# Side-chain substitutions in a minibinder against a PAC domain-containing protein

The target was a PAC domain-containing protein.

Target sequence: MLENISLEETLVGYYTWNIGQNLIYLDAVAARLREFSAEKAACGIPVEDFIAQIESGSRARVAKAVYNSLTNGVFYDQEYRIQLKSGGFRWLRTTGRVLLDSDQLPIMAMGTVRDVSAGKILLM

Starting binder sequence: QNALEIFEILSEEELNELFDLYFKYKDEKKHGHHHFSKEELKEVKLMKEIIKVVFGPGIIKIKAAQ

A model of the two together, with the target as the first chain:
Amino acid sequence: MLENISLEETLVGYYTWNIGQNLIYLDAVAARLREFSAEKAACGIPVEDFIAQIESGSRARVAKAVYNSLTNGVFYDQEYRIQLKSGGFRWLRTTGRVLLDSDQLPIMAMGTVRDVSAGKILLM
Amino acid sequence: QNALEIFEILSEEELNELFDLYFKYKDEKKHGHHHFSKEELKEVKLMKEIIKVVFGPGIIKIKAAQ
Repeated sequence: MLENISLEETLVGYYTWNIGQNLIYLDAVAARLREFSAEKAACGIPVEDFIAQIESGSRARVAKAVYNSLTNGVFYDQEYRIQLKSGGFRWLRTTGRVLLDSDQLPIMAMGTVRDVSAGKILLM
Repeated sequence: QNALEIFEILSEEELNELFDLYFKYKDEKKHGHHHFSKEELKEVKLMKEIIKVVFGPGIIKIKAAQ
């Protein structure tokens, strides 16, 4: 419990999403958590490549939460398990806000990603 | 056209099945191993359109037209 809180406070990844280009940019922590190279993180990654990582039974829930944020600016806050290329799983908590322009059009999103796997171990 | 409407009405289970098929298609196309039926390719095409319309530049165009 205490270790989990401390890790979350020190290991926060950040992302930005250019919605019109469908490219998500990751800082180093976010790239590591999602197993993307530094090159891909800097060049931008389409959202479907993030959805691909999500455990299959959770993809629709996350996709609909993203859609809700895109259409009405609702704060995004989702936990889900991703499949690691290295093997096993990682629980992520991802938060975000969509920036709407004066015409209510979604132009960008930004937020955080954290590894919350340690908290899930206590429930096993 | 109707991809947004389909996305909005599909159950989570149905949408998860489309995602599973789409990502299976993308993975197997890279490796050249599996043949997909005509019906499966229609569903892959549907999922391609959903992604384009719902999560990318398409949603901006749709909202601008409202």

All structures and binding outcomes here came from computed models of the complex and their interfaces, not from measurements.

## Phe7 to Tyr and Phe23 to Ile

This candidate was predicted to be very damaging relative to the parent (the best design so far, here the starting binder). In the first helix, Phe7 had packed against target Ala63, Lys64 and Tyr67, whereas Tyr kept only Tyr67. In the second helix, Phe23 had covered target Glu48, Ile51, Ala52 and Arg59, and the smaller Ile reached only Ala52 and Arg59. Either loss of packing could have contributed.

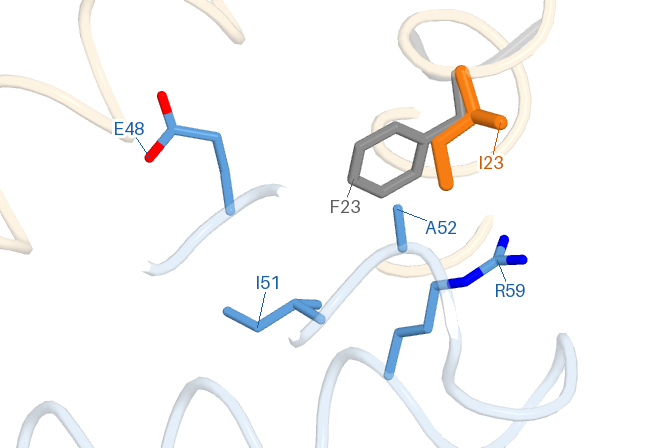
Phe23 to Ile beside target Glu48, Ile51, Ala52 and Arg59, with the old side chain gray, the new one orange and target residues blue. Throughout, dashed lines are the polar contacts of just the one model drawn; the discussion ignores those that don't recur across predictions.

## Val54 to Thr and Phe55 to Met

These third-helix substitutions were predicted to be advantageous, and the candidate became the parent. Thr54 rested on target Tyr67 as Val had. Met55 kept the old ring's contacts with target Ala63 and Val66 but exchanged Val47 for Ile51, while binder Ile59 gained target Leu70. A flexible methionine may have fitted this hydrophobic surface better than a rigid ring, although neither substitution was tested alone.

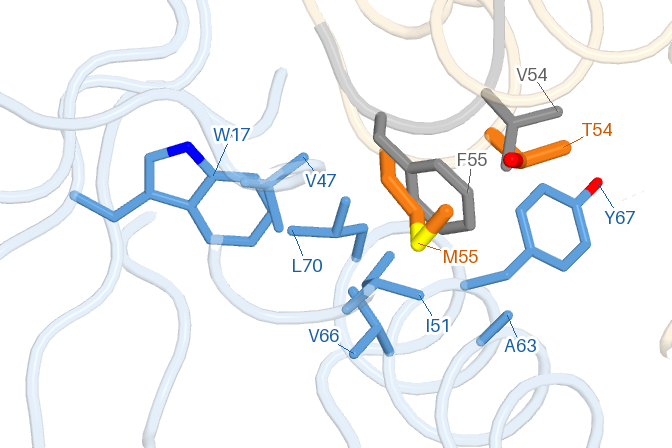
Phe55 to Met and Val54 to Thr among target Val47, Ile51, Ala63, Val66 and Tyr67.

## Leu15 to Phe and Lys63 to Ile

The models rated this pair as strongly damaging. Leu15, in the second helix, had lain against target Ala60 and Lys64; Phe left Lys64 and touched Arg59, Ala60 and Ala63. In the fourth helix, Ile63 packed against target Thr71, Leu105 and Pro106 but could not make the lysine's hydrogen bond to the Thr71 backbone. Hydrogen bonds from binder Glu12 and Asn16 also rearranged, suggesting that the larger ring disturbed the seating of its helix.

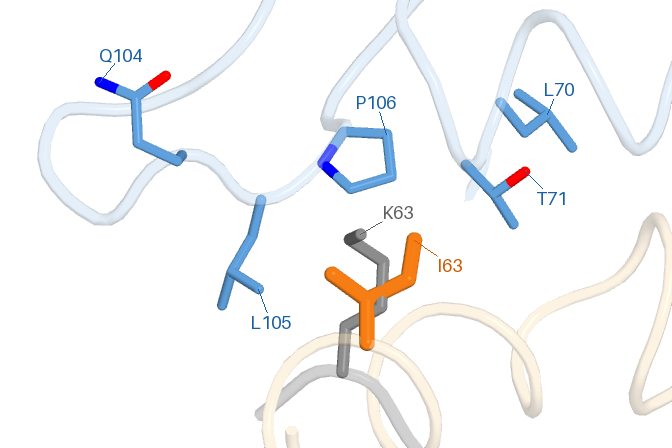
Lys63 to Ile near target Thr71, Leu105 and Pro106.

## Leu15 to Phe and Ile51 to Met

Here too, the predicted effect was severely damaging. Phe15 again gave up target Lys64, settling on Ala60 and Ala63. In the binder's third helix, Met51 packed against target Glu48, which Ile had only grazed. Hydrogen bonds from binder Glu8 to target Tyr67 and binder Asp20 to target Ser56 disappeared. Being common to this candidate and the previous one, Phe15 was the likelier cause.

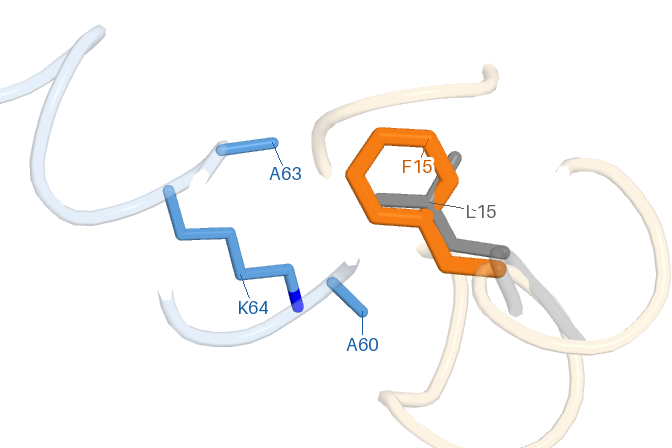
Leu15 to Phe beside target Ala60, Ala63 and Lys64.

## Glu12 to Asp and Ile59 to Leu

This combination was predicted to be advantageous and was carried forward on top of Thr54 and Met55. Early in the second helix, Glu12 had packed against target Ala60 and Arg61; the shorter Asp kept Ala60 and formed a salt bridge with Lys64. In the fourth helix, Leu59 retained target Leu70 and Thr71 while trading Tyr67 for Pro106. Binder Met55 also reached target Trp17. The new charge pair, the repacking or both could explain the gain.

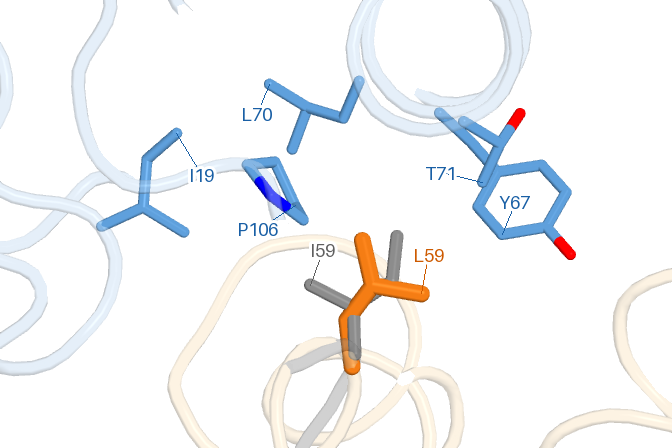
Ile59 to Leu among target Tyr67, Leu70, Thr71 and Pro106.

## Lys30 to Ala and Lys63 to Leu

Both substitutions together were predicted to be tolerated, with no real gain, so the parent stayed. Position 30, in the second helix, had no stable target contact as either residue. In this parent Lys63 simply packed against target Pro106, and Leu did likewise, suggesting that the contact needed hydrocarbon rather than charge.

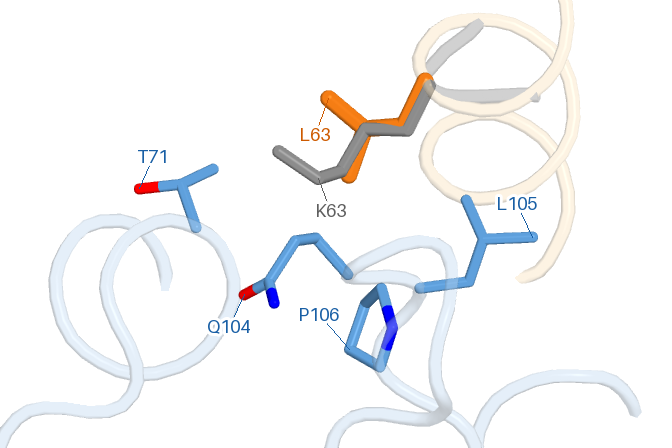
Lys63 to Leu beside target Leu105 and Pro106.

## Glu8 to Asp and Asp20 to Arg

Predicted binding barely moved, making this a tolerated pair that was not adopted. Shortening Glu8 in the first helix removed its hydrogen bond to target Tyr67. In the second helix, Asp20 had made a hydrogen bond to target Ser56 and a salt bridge with Arg59, which the like-charged Arg20 only brushed. These polar links apparently added little, perhaps because water competed for them.

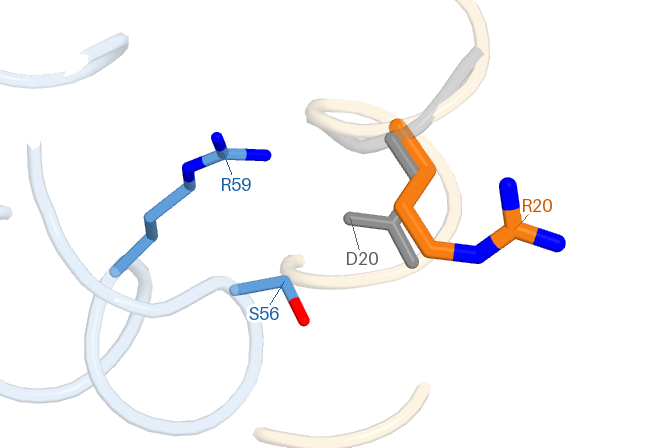
Asp20 to Arg near target Ser56 and Arg59.

## Leu15 to Met and Phe19 to Leu

This candidate was predicted to be damaging. Met15 preserved the leucine's contacts with target Ala60 and Lys64. One helical turn along, Phe19 had spanned target Ile51, Arg59 and Ala63, but Leu touched only Arg59. The lost hydrophobic coverage at binder position 19 was the more obvious explanation, though a cost from Met15 could not be excluded.

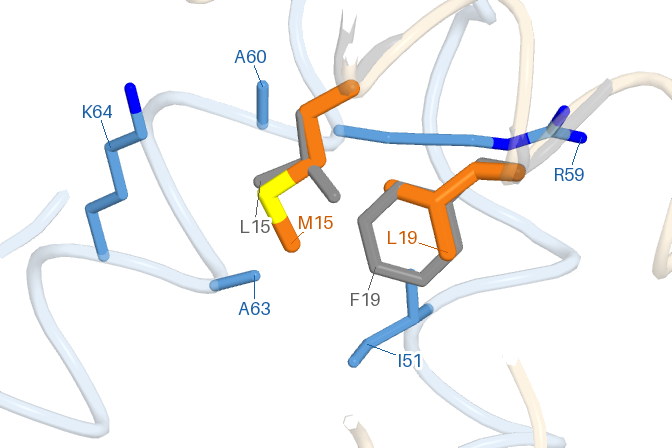
Phe19 to Leu and Leu15 to Met against target Ile51, Arg59, Ala60, Ala63 and Lys64.

## Pro57 to Asn and Ala64 to Val

A damaging effect was predicted for these fourth-helix substitutions. Pro57 had sat against target Gly20, whose lack of a side chain allows a close approach, while Asn scarcely reached Ile19 or Gly20. Val64 touched target Leu105 as Ala had, and binder Lys63 shifted from target Pro106 to Leu105. Losing the compact proline contact may have mattered, as may putting valine, a poorer helix former, in place of alanine.

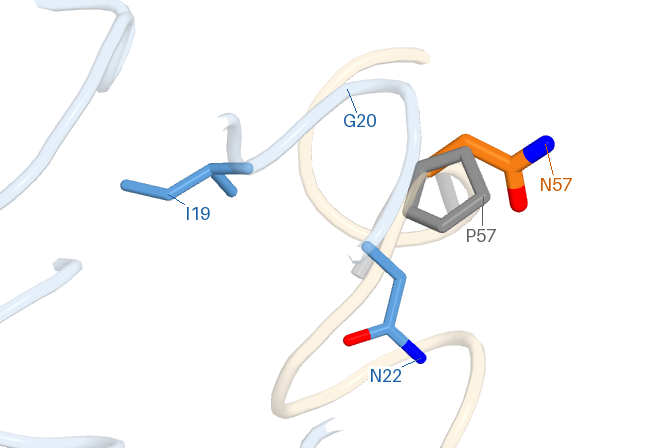
Pro57 to Asn near target Ile19, Gly20 and Asn22.

## Thr54 to Met and Met55 to Val

Replacing these neighbours was predicted to be highly damaging. Met54 moved off target Tyr67 and onto Ala63. Val55 kept target Trp17 and picked up Val47, but lost the methionine's contacts with Ile51, Ala63 and Val66. A short, branched side chain probably could not span that hydrophobic patch, and the added length at position 54 evidently did not compensate.

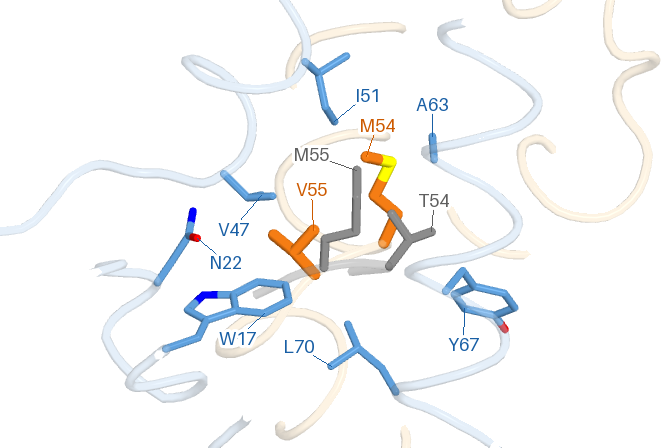
Met55 to Val and Thr54 to Met among target Trp17, Val47, Ile51, Ala63 and Tyr67.

## Phe19 to Tyr and Leu59 to Phe

The prediction for this pair was damaging. Tyr19 retained target Ile51, Arg59 and Ala63, and Phe59 added Tyr67 to the leucine's Leu70, Thr71 and Pro106. Elsewhere, however, binder Lys26 lost its salt bridge to target Asp49, binder Pro57 left target Gly20, and binder Lys63 slid from target Pro106 to Leu105. The extra bulk may have nudged the binder out of position.

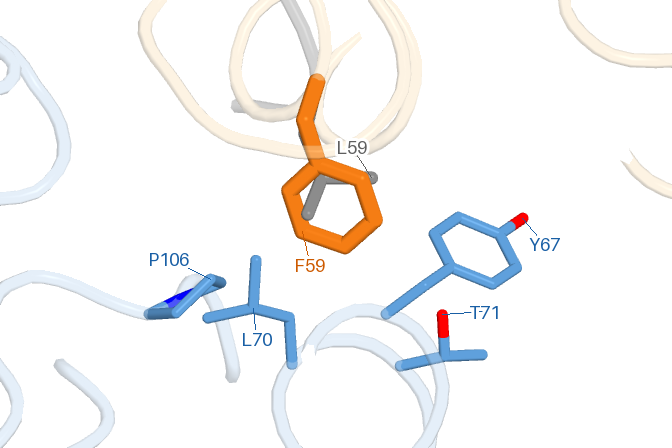
Leu59 to Phe among target Tyr67, Leu70, Thr71 and Pro106.

## Glu8 to Gln and Lys63 to Leu

The models treated this candidate as tolerated, about level with the parent, which was retained. Gln8 kept the hydrogen bond to target Tyr67, something a neutral amide can supply as well as a carboxylate. Leu63 again took over the packing on target Pro106. Binder Phe7 regained target Ala63 without evident benefit.

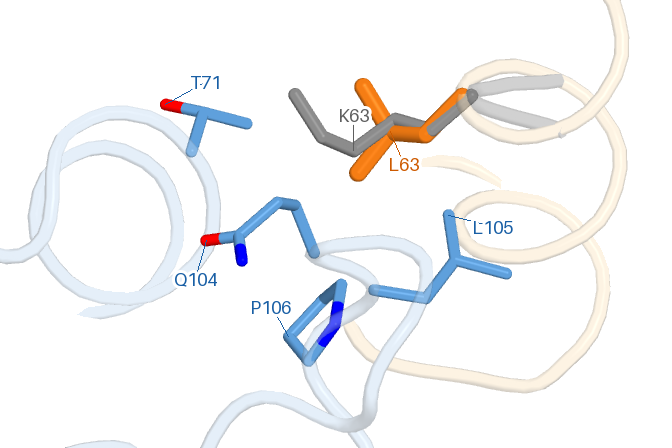
Lys63 to Leu next to target Pro106 and its neighbours Gln104 and Leu105.

## Asp20 to Gln and Phe23 to Met

These second-helix substitutions were predicted to be very damaging. Gln20 replaced the aspartate's links to target Ser56 and Arg59 with a hydrogen bond to Arg59. Met23 held target Ile51 and Ala52 but lost Glu48 and Arg59. Since the Arg20 candidate had shed the aspartate's bonds at little cost, removal of the broad ring at position 23 looked like the main problem.

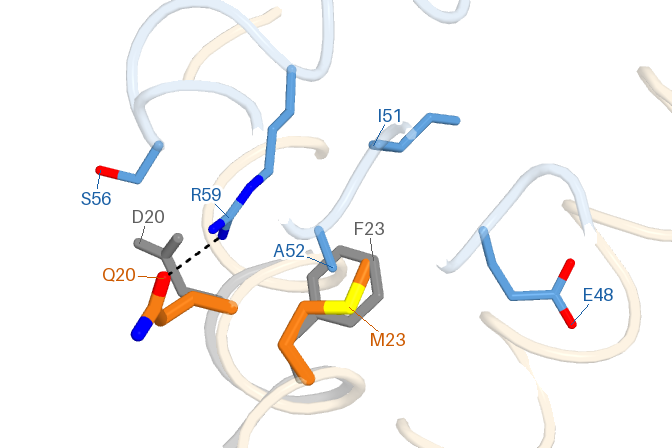
Phe23 to Met and Asp20 to Gln beside target Glu48, Ile51, Ala52, Ser56 and Arg59.

## Glu43 to Lys and Lys63 to Leu

With predicted binding essentially unchanged, this pair was tolerated but not kept. Position 43, in the third helix, made no lasting target contact before or after the charge reversal. Leu63 once more matched the lysine's packing against target Pro106.

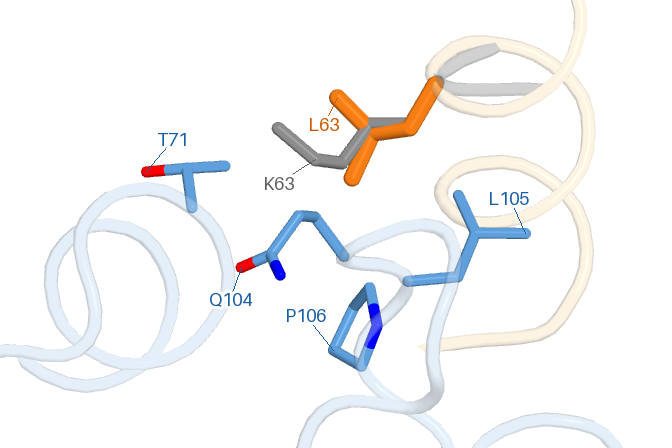
Lys63 to Leu near target Thr71 and Pro106.

## Asn16 to Ser and Phe23 to Leu

This candidate came out as damaging in the predictions. In the second helix, Asn16 had packed against target Gly57 and Ala60 and hydrogen-bonded to their backbone; the shorter Ser bonded to Ser56 instead. Leu23, like Ile earlier, touched target Ala52 and Arg59 but missed Glu48 and Ile51. Both the displaced hydrogen bonds and the reduced packing were plausible causes.

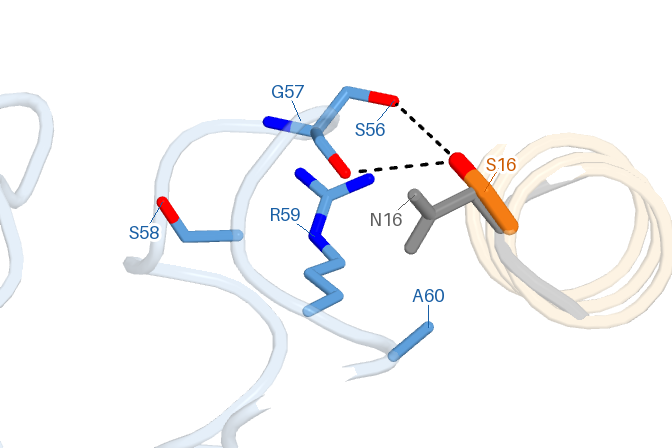
Asn16 to Ser beside target Ser56, Gly57, Arg59 and Ala60.

## Phe19 to Trp and Thr54 to Ile

The predicted result was strongly damaging. Trp19 still contacted target Ile51, Arg59 and Ala63, and Ile54 still lay on target Tyr67, so the contacts did not explain the drop. Crowding by either larger side chain was one possibility.

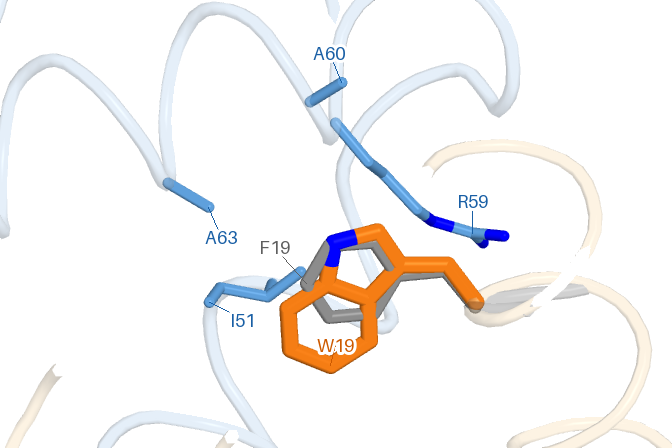
Phe19 to Trp against target Ile51, Arg59, Ala60 and Ala63.

## Asn16 to Leu and Phe19 to Leu

Introducing these leucines was predicted to be severely damaging. Leu16 packed against target Gly57, Arg59 and Ala60 but could not hydrogen-bond to their backbone. Leu19 again kept only target Arg59, and binder Asp12 lost its contact with target Ala60. The drop exceeded that of the earlier Leu19 candidate, consistent with an added cost for covering backbone polar groups without satisfying them.

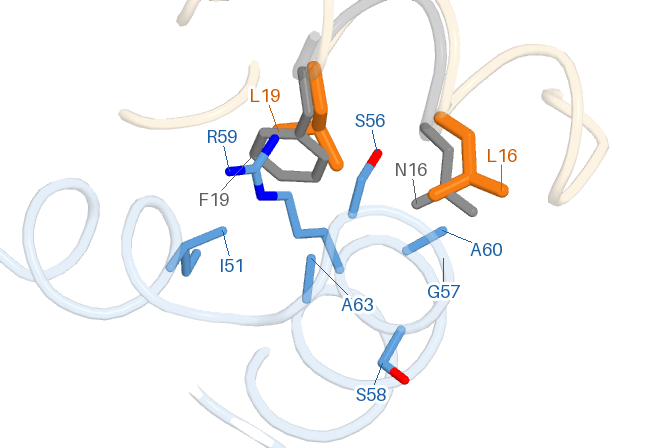
Asn16 to Leu and Phe19 to Leu near target Ile51, Gly57, Arg59, Ala60 and Ala63.

## Asn2 to Thr and Lys38 to Glu

This pair was predicted to be tolerated, with no appreciable change, and the parent stood. Neither position 2 in the first helix nor position 38 in the third engaged the target consistently with either side chain, which probably explained the indifference.

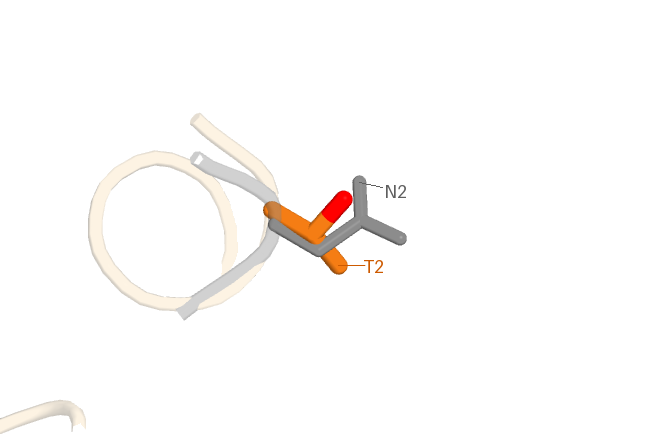
Asn2 to Thr, with no target residue close enough to be drawn.

## The resulting design and the target's preferences

The best design combined Glu12 to Asp, Val54 to Thr, Phe55 to Met and Ile59 to Leu. Its predicted binding was far better than that of the starting binder, and its interface was modelled with confidence.

Final binder sequence: QNALEIFEILSDEELNELFDLYFKYKDEKKHGHHHFSKEELKEVKLMKEIIKVTMGPGLIKIKAAQ

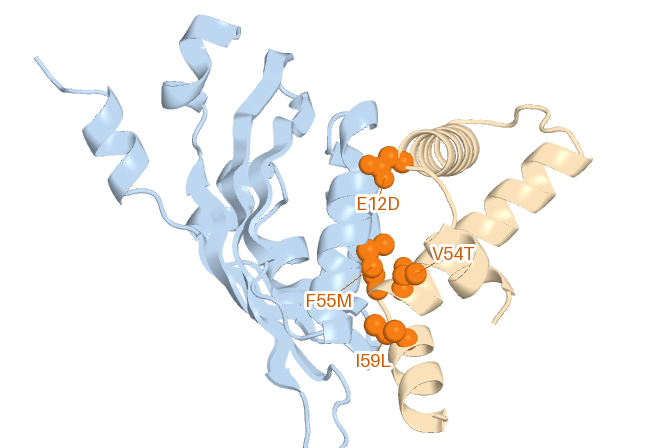
The whole final complex, with the target pale blue, the binder pale orange and side chains that differ from the start shown as orange spheres.

Because substitutions came in pairs, preferences at single positions remained inferences. The predictions favored a second helix with Leu15 against target Ala60 and Lys64, and phenylalanines at binder positions 19 and 23 covering target Ile51, Arg59 and their neighbours. Alongside these, they favored a side-chain amide at binder position 16 for the backbone of target Gly57 and Ala60, and a short acid at binder position 12 facing target Lys64.

Elsewhere, the models preferred a long, flexible hydrophobic residue at binder position 55, reaching target Trp17, Ile51, Ala63 and Val66. They also favored binder Phe7 and a compact Thr54 against target Tyr67, binder Leu59 against target Leu70, Thr71 and Pro106, and binder Pro57 against target Gly20. Binder positions 8, 20 and 63 were more permissive, as were the noncontacting positions 2, 30, 38 and 43.

The predictions argued against larger rings at binder positions 15, 19 and 59, aliphatic replacements for Phe19 or Phe23, a short branched residue at 55, and giving up the backbone hydrogen bonds made by Asn16.